Q: The target is a J domain-containing protein from Fusibacter.

Target sequence: MNKMELVKKLRQLKKQEIAIRFNYRPRPEGMALVWDQFFSADQRSNQVAYPLTALIDMSHEDRKEVFICYFFAVYHQHYKENGLPLTQLFDPVHLEALGLVAPVTEAQIKKRFKDLAKVHHPDKGGNSSIFVEILEAYEKLKEKF

Starting minibinder: MTREEVKQLVLESSKEYFENSGFKNVTDESILVILDHIIDPLELMGIDDYDLIAAALLRYTNQ

Co-folded model of the target and the binder:
């Protein structure tokens, strides 16, 4: 994996952690990210568990293992802070189509769909293929309500 | 291994880890839900080798 692709991936993982732990809100002041313990986008940094140079030099399989451990640590921190989930599981493919990541509530899914529908509705000049994708995803998620 | 086999293996082998790591009200069901939340985004990233996922999770929980 080249450096540019890896840095882009690491930045995407950081955004995903923020979404998971802070429900798409800005990080609360003083709340550390697991990402900051694991990774750095600065090639000169060695103060993290997996410096950029180490990630570049790893095998593909070893790098996958690092990402598995990272997601475990993120959800571990989230549930340690918020308690264990009793929420119903939703299909992640359909959540992603709405720009959501688990854990989410029915209310959050409904609100997100409503906001997207306002923007993309064909009657308001929206892209009809985007609207169909959003509607299909919402109908699939709604099966679990 | 199947995804369900991975979840059962991690649950059985690492339940003490979850109980001792600051989680509140640990149950088998809650651990299985956590594992689904971890595995779901991995699959979306193209990480769907369940033998690798099991090995990584067991190593992380100090098996």
């Amino acid at each position: 994996m080249n450096k540019m692709e890896l840095v882009k991936k690491l930045r995407q993982l950081k955004k995903q952690e923020i979404a998971i732990r802070f429900n798409y809100r800005p990080r609360p002041e003083g709340m550390a990210l697991v990402w900051d313990q694991f990774f750095s986008a600065d090639q000169r940094s060695n103060q993290v568990a997996y410096p950029l140079t180490a990630l570049i030099d790893m095998s593909h399989e070893d790098r996958k293992e690092v990402f598995i451990c990272y997601f475990f640590a993120v959800y571990h921190q989230h549930y340690k802070e918020n308690g264990l989930p009793l929420t119903q599981l939703f299909d992640p493919v359909h959540l992603e189509a709405l720009g959501l990541v688990a854990p989410v509530t029915e209310a959050q899914i409904k609100k997100r769909f409503k906001d997207l529908a306002k923007v993309h509705h064909p009657d308001k000049g929206g892209n009809s293929s985007i609207f169909v994708e959003i509607l299909e995803a919402y109908e699939k998620l709604k099966e679990k309500f | 291994m199947t995804r369900e086999e991975v979840k059962q293996l991690v649950l059985e082998s690492s339940k003490e880890y979850f109980e001792n790591s600051g989680f509140k009200n640990v149950t088998d069901e809650s651990i299985l839900v956590i594992l689904d939340h971890i595995i779901d985004p991995l699959e979306l990233m193209g990480i769907d080798d369940y033998d690798l996922i099991a090995a990584a999770l067991l190593r992380y929980t100090n098996q």

A: All structures and binding outcomes here are predictions, with no measurements behind them.

Q: What does Asn25Arg do in the binder?

A: Predicted binding is essentially unchanged. Either side chain at this loop position only grazes target Leu84, so little seems to depend on it. The starting design remains the reference, the best so far.

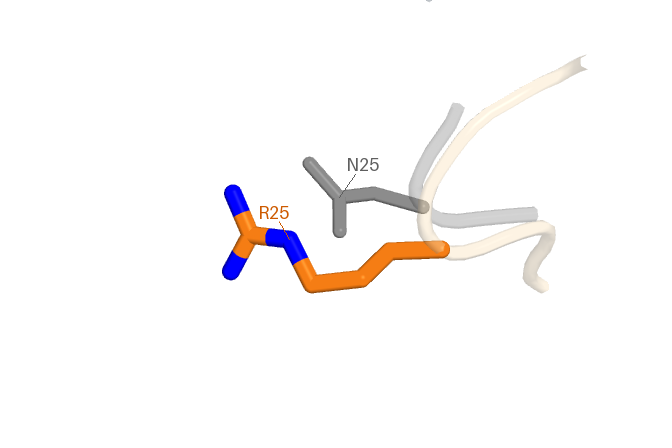
Asn25Arg, with the old side chain gray and the new orange; target residues, blue in close-ups, are too distant to appear here. In every panel, a dashed line is a polar contact in that particular model; only those that persist from model to model count as bonds in the text.

Q: What about Ile38Arg, in helix 2?

A: It sharply reduces predicted binding. The isoleucine nestles among target Phe71, Phe72 and Tyr75, whereas the arginine variant cannot be placed reliably. Burying a charge among those rings is probably costly. Ile38 stays.

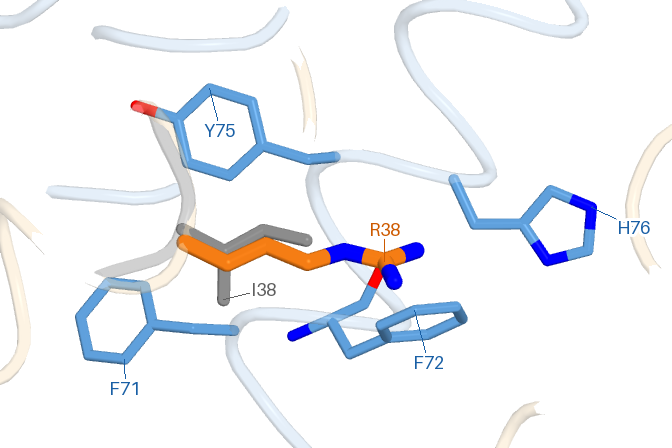
Ile38Arg overlaid on the reference pose, with target Phe71, Phe72, Tyr75 and His76.

Q: And Leu42His, a turn further along?

A: Predicted binding is greatly reduced. Leucine rests against target Ile68 and Phe71, and with histidine no dependable complex emerges. A polar ring likely suits this greasy patch poorly.

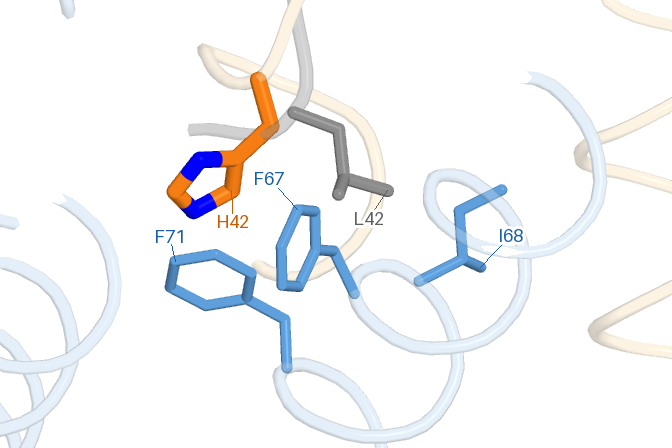
Leu42His overlaid on the reference pose, beside target Phe67, Ile68 and Phe71.

Q: How does Leu42Tyr fare?

A: Here too predicted binding is much reduced, and the binder's placement is uncertain. Tyrosine may be too bulky, or its hydroxyl too polar, for the space beside target Ile68 and Phe71. The reference keeps Leu42.

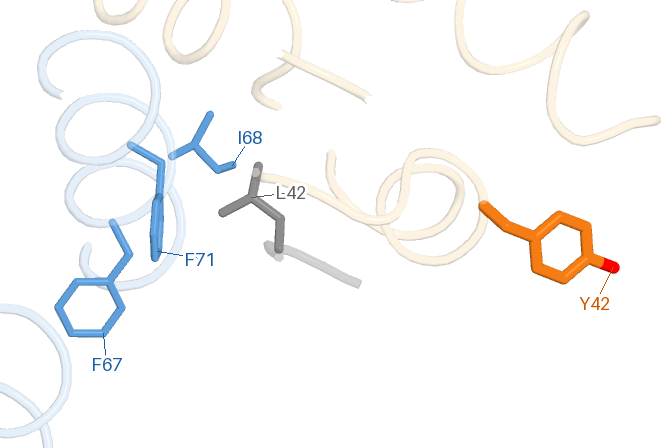
Leu42Tyr superimposed on the reference pose, near target Phe67, Ile68 and Phe71.

Q: What happens with Ile47Pro, in the loop after helix 2?

A: Predicted binding is reduced. Isoleucine reaches target Lys64, Phe67 and Ile68; proline makes no lasting contact, and the binder sits differently. Its short ring probably both withdraws hydrophobic surface and constrains the loop. Ile47 stays.

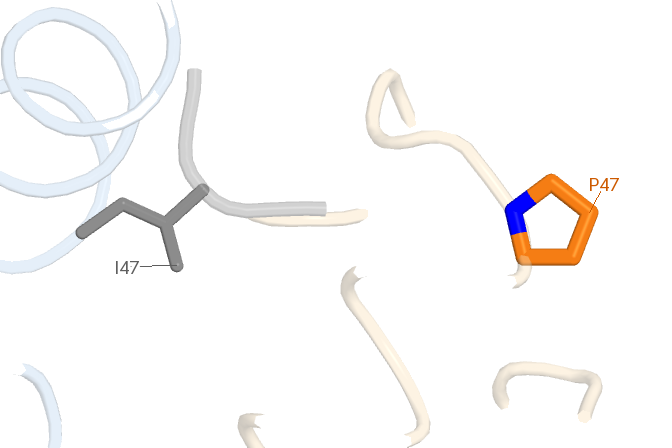
Ile47Pro, with the old binder overlaid on the new pose and no target residue near enough to show.

Q: What does Tyr17Phe do in helix 1?

A: It greatly improves predicted binding, and this variant becomes the reference. Tyrosine touches target Phe72 and hydrogen-bonds to target His76. Phenylalanine lies against both, and binder Phe18 now reaches His76 too. Nonpolar packing seems worth more here than the hydroxyl's bond.

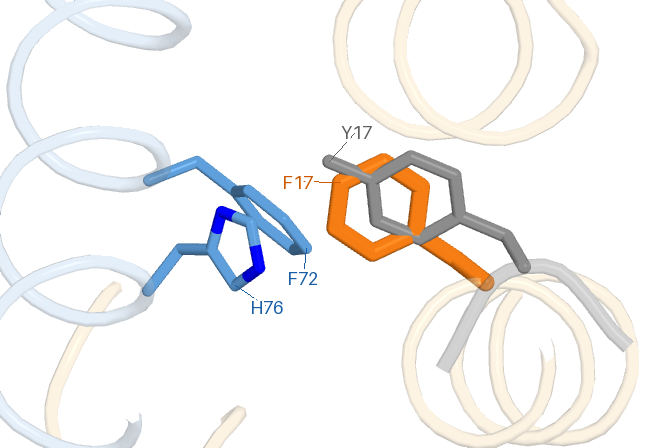
Tyr17Phe beside target Phe72 and His76.

Q: And His37Arg, in helix 2?

A: Predicted binding is strongly reduced, so the reference stands. Histidine leans on target Tyr75, with a backbone hydrogen bond to it and another hydrogen bond to target Tyr79. Arginine keeps only the Tyr75 packing, and binder Phe18 loses target His76. Those losses may explain the drop in this setting.

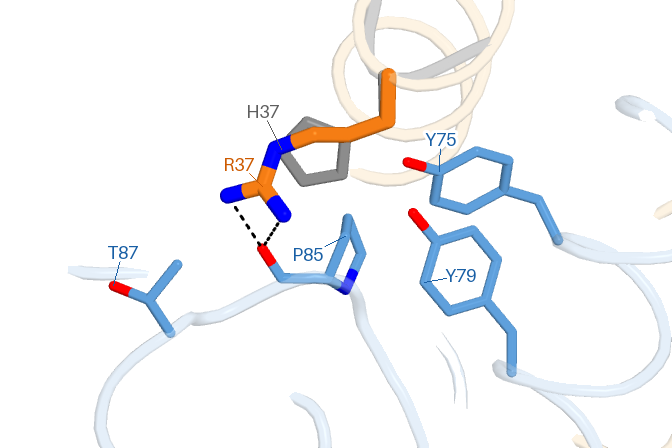
His37Arg, with the old binder overlaid on the new pose, near target Tyr75, Tyr79, Pro85 and Thr87.

Q: What comes of Val33Ile/Leu52Gln?

A: The pair reduces predicted binding considerably and is dropped. In helix 2, Ile33 keeps valine's contact with target Pro85 and adds Thr87 and Pro103. In helix 3, Gln52 retains target Lys64 and Ile68 and hydrogen-bonds to the Glu61 backbone. Despite further gains elsewhere, binder Phe18 loses target His76. This variant cannot separate the two replacements' effects.

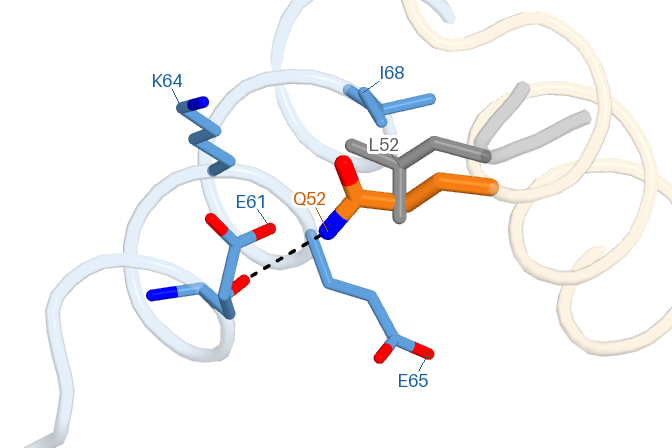
Leu52Gln, from the paired variant, with target Glu61, Lys64, Glu65 and Ile68.

Q: How about Phe17Leu?

A: Predicted binding is improved, making this the reference. Leucine preserves the contacts with target Phe72 and His76, while binder Ser14 gains Phe72 and binder Ser30 gains target Pro85. A smaller hydrophobic side chain may let the surfaces settle closer.

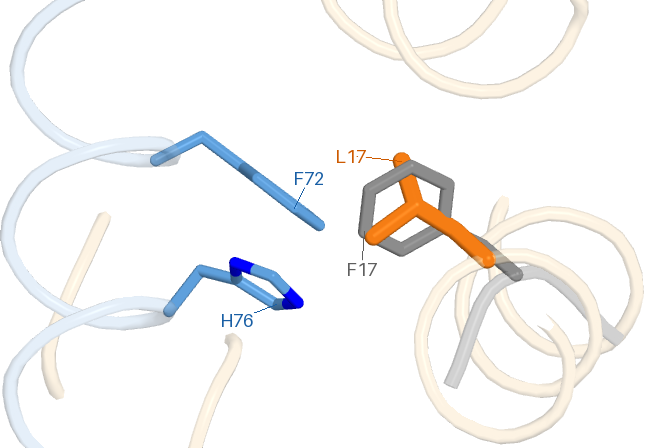
Phe17Leu next to target Phe72 and His76.

Q: What does Leu52Gln do alone?

A: It leaves predicted binding about the same, so Leu52 stays. Glutamine holds target Lys64 and Ile68 and gives up Glu65 for hydrogen bonds to Glu61, apparently an even trade. That casts suspicion on Val33Ile in the earlier pair, although the reference has since changed.

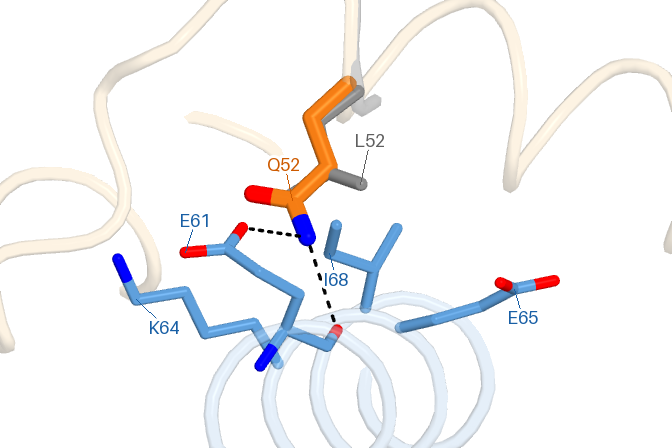
Leu52Gln among target Glu61, Lys64, Glu65 and Ile68.

Q: And Ile34Leu, in helix 2?

A: Predicted binding is heavily reduced. Isoleucine meets target Tyr79 and Pro85; leucine keeps only Tyr79, and binder Ser30 also loses Pro85. The two side chains are the same size, so the position of the branch probably matters. Ile34 is retained.

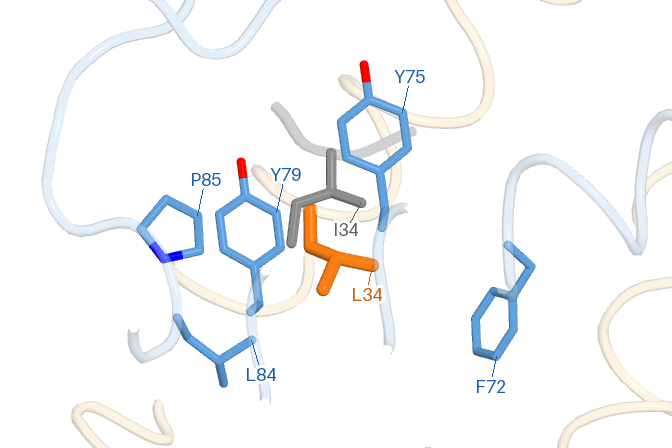
Ile34Leu with target Phe72, Tyr75, Tyr79, Leu84 and Pro85.

Q: What follows from Leu52Tyr?

A: Predicted binding is much reduced, and leucine stays. Tyrosine keeps leucine's contacts with target Lys64, Glu65 and Ile68, and adds hydrogen bonds to Glu65 and the Glu61 backbone. However, binder Ile53 loses target Ile68. The large ring may disturb the seating of helix 3 more than its new bonds repay.

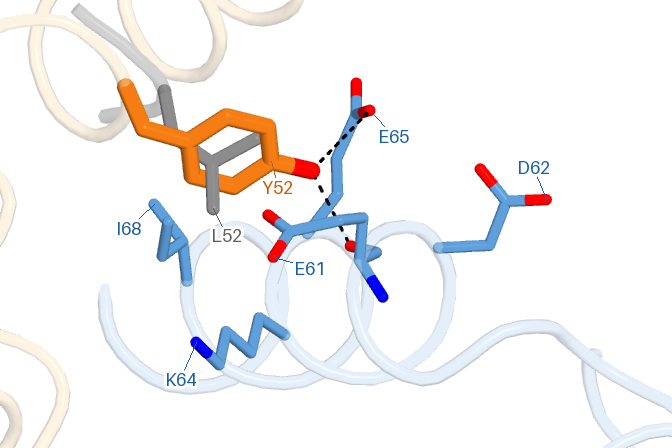
Leu52Tyr beside target Glu61, Asp62, Lys64, Glu65 and Ile68.

Q: How does Leu42Lys compare with the reference?

A: It severely reduces predicted binding and is discarded. Where leucine covers target Ile68 and Phe71, lysine yields no trustworthy arrangement. Together with histidine and tyrosine, it suggests that this site resists polar groups.

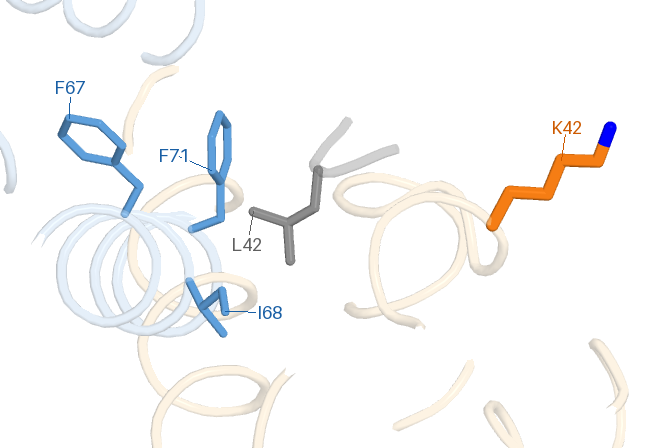
Leu42Lys overlaid on the reference pose, facing target Phe67, Ile68 and Phe71.

Q: What about Glu12Gln/His37Arg?

A: Predicted binding is improved, and both replacements enter the reference. Binder position 12, in helix 1, has no persistent target contact before or after. Arg37 touches target Tyr75 and hydrogen-bonds to Tyr79, as histidine does, so the contacts do not explain the gain. The earlier arginine variant lacks that bond, but it also differs at binder positions 12 and 17, and neither replacement can take sole credit.

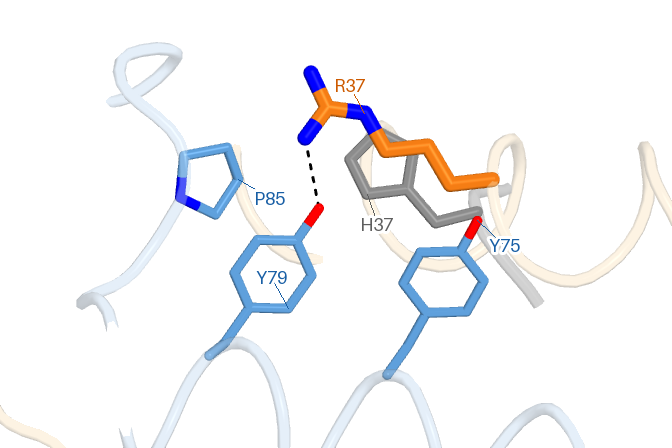
His37Arg, from the paired variant, with target Tyr75, Tyr79 and Pro85.

Q: What does Pro41His do in helix 2?

A: Predicted binding is roughly unchanged, and Pro41 stays. Proline touches target Phe71; histidine also reaches Ile20 and Tyr75 and hydrogen-bonds to Gln16. Losses nearby may cancel those gains: binder Arg37, Ile38 and Met45 lose their packing against target Tyr75, Phe71 and Phe67, respectively.

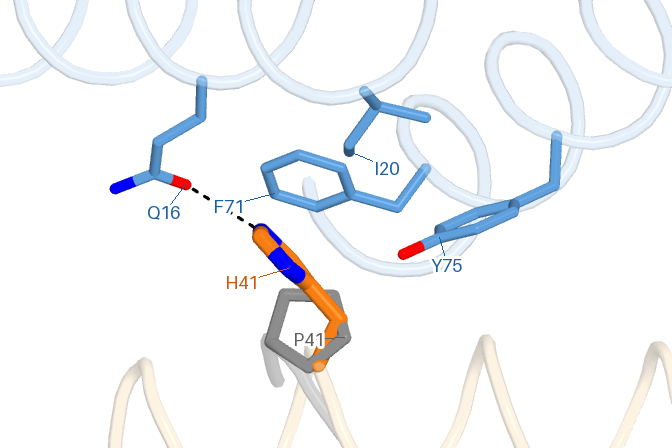
Pro41His among target Gln16, Ile20, Phe71 and Tyr75.

Q: And Leu42Lys on this reference?

A: Once again predicted binding is greatly reduced, with no reliable placement. The binder's other replacements apparently do not make a charge acceptable beside target Ile68 and Phe71, so leucine remains.

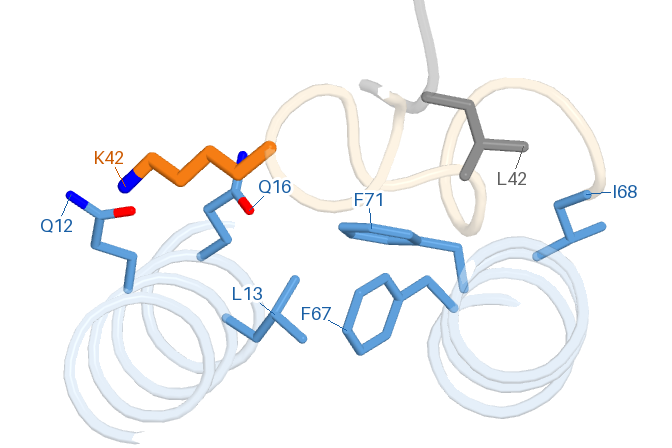
Leu42Lys overlaid on the reference pose, with target Gln12, Leu13, Gln16, Phe67, Ile68 and Phe71.

Q: How does Phe18Val/Glu29His fare?

A: Predicted binding is sharply reduced, and neither is kept. In helix 1, Phe18 spans target Phe72, His76 and Leu84, while valine merely brushes Leu84. Binder Ser14 also loses Phe72, and binder Leu17 and Phe23 lose His76. In helix 2, Glu29 only skims target Thr87 and Gln88, and histidine only Gln88. Losing the phenyl ring is the likelier cause, though no variant isolates it.

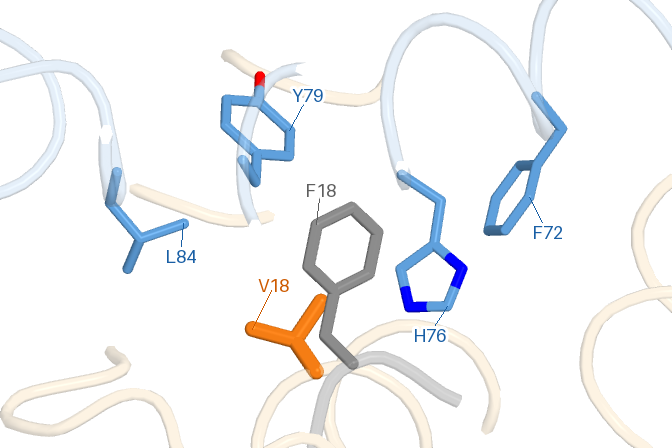
Phe18Val near target Phe72, His76, Tyr79 and Leu84.

Q: What happens with Ala56Met, in helix 3?

A: It reduces predicted binding by a wide margin. Methionine keeps alanine's contacts with target Glu65 and Ile68 and extends to Phe72. Meanwhile binder Ser14 and Phe18 lose Phe72, and binder Leu17 loses target His76. The longer side chain probably crowds helix 1 away. Ala56 stays.

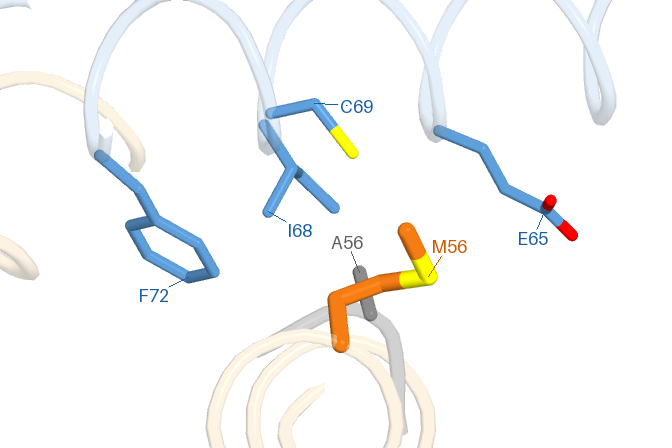
Ala56Met beside target Glu65, Ile68, Cys69 and Phe72.

Q: And Val33Leu?

A: Predicted binding is effectively unchanged, so the reference holds. Leucine keeps target Pro85 and exchanges Thr87 for Pro103. The position seems to tolerate this extra bulk without profiting from it.

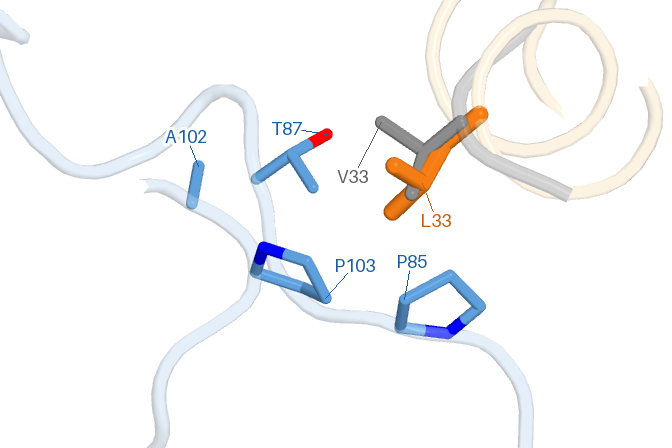
Val33Leu with target Pro85, Thr87, Ala102 and Pro103.

Q: Which design is best overall?

A: The one carrying Glu12Gln/Tyr17Leu/His37Arg. Its predicted binding is greatly improved over the start, and its interface is modelled with confidence.

Final sequence: MTREEVKQLVLQSSKELFENSGFKNVTDESILVILDRIIDPLELMGIDDYDLIAAALLRYTNQ

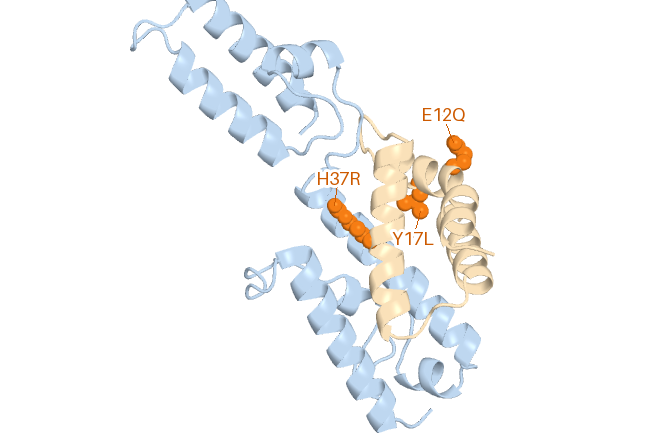
The whole final complex, with the target pale blue, the binder pale orange and side chains that differ from the start as orange spheres.

Q: What does this target want from a binder?

A: The predictions favor closely fitted nonpolar side chains over target Ile68, Phe71, Phe72 and their neighbors. Binder Ile38, Leu42 and Ile47 cover that patch, with support from Met45, Leu57 and Tyr60. Against target Phe72 and His76, binder position 17 does best with leucine, then phenylalanine, then tyrosine, and Phe18 appears worth keeping. Binder Ile34 supplies the shape suited to target Tyr79 and Pro85.

Polar contacts border this core: binder Ser21 hydrogen-bonds to target His76, binder Arg59 forms a salt bridge with target Glu65, and binder position 37 bonds to target Tyr79, where arginine's value depends on the surrounding sequence. Binder positions 25, 33 and 41 allow some variation.

The predictions disfavor a charge at binder position 38, polar or charged groups at 42, proline at 47, leucine at 34, and bulky side chains at 52 or 56. Extra contacts tend to bring no predicted benefit when they displace existing packing.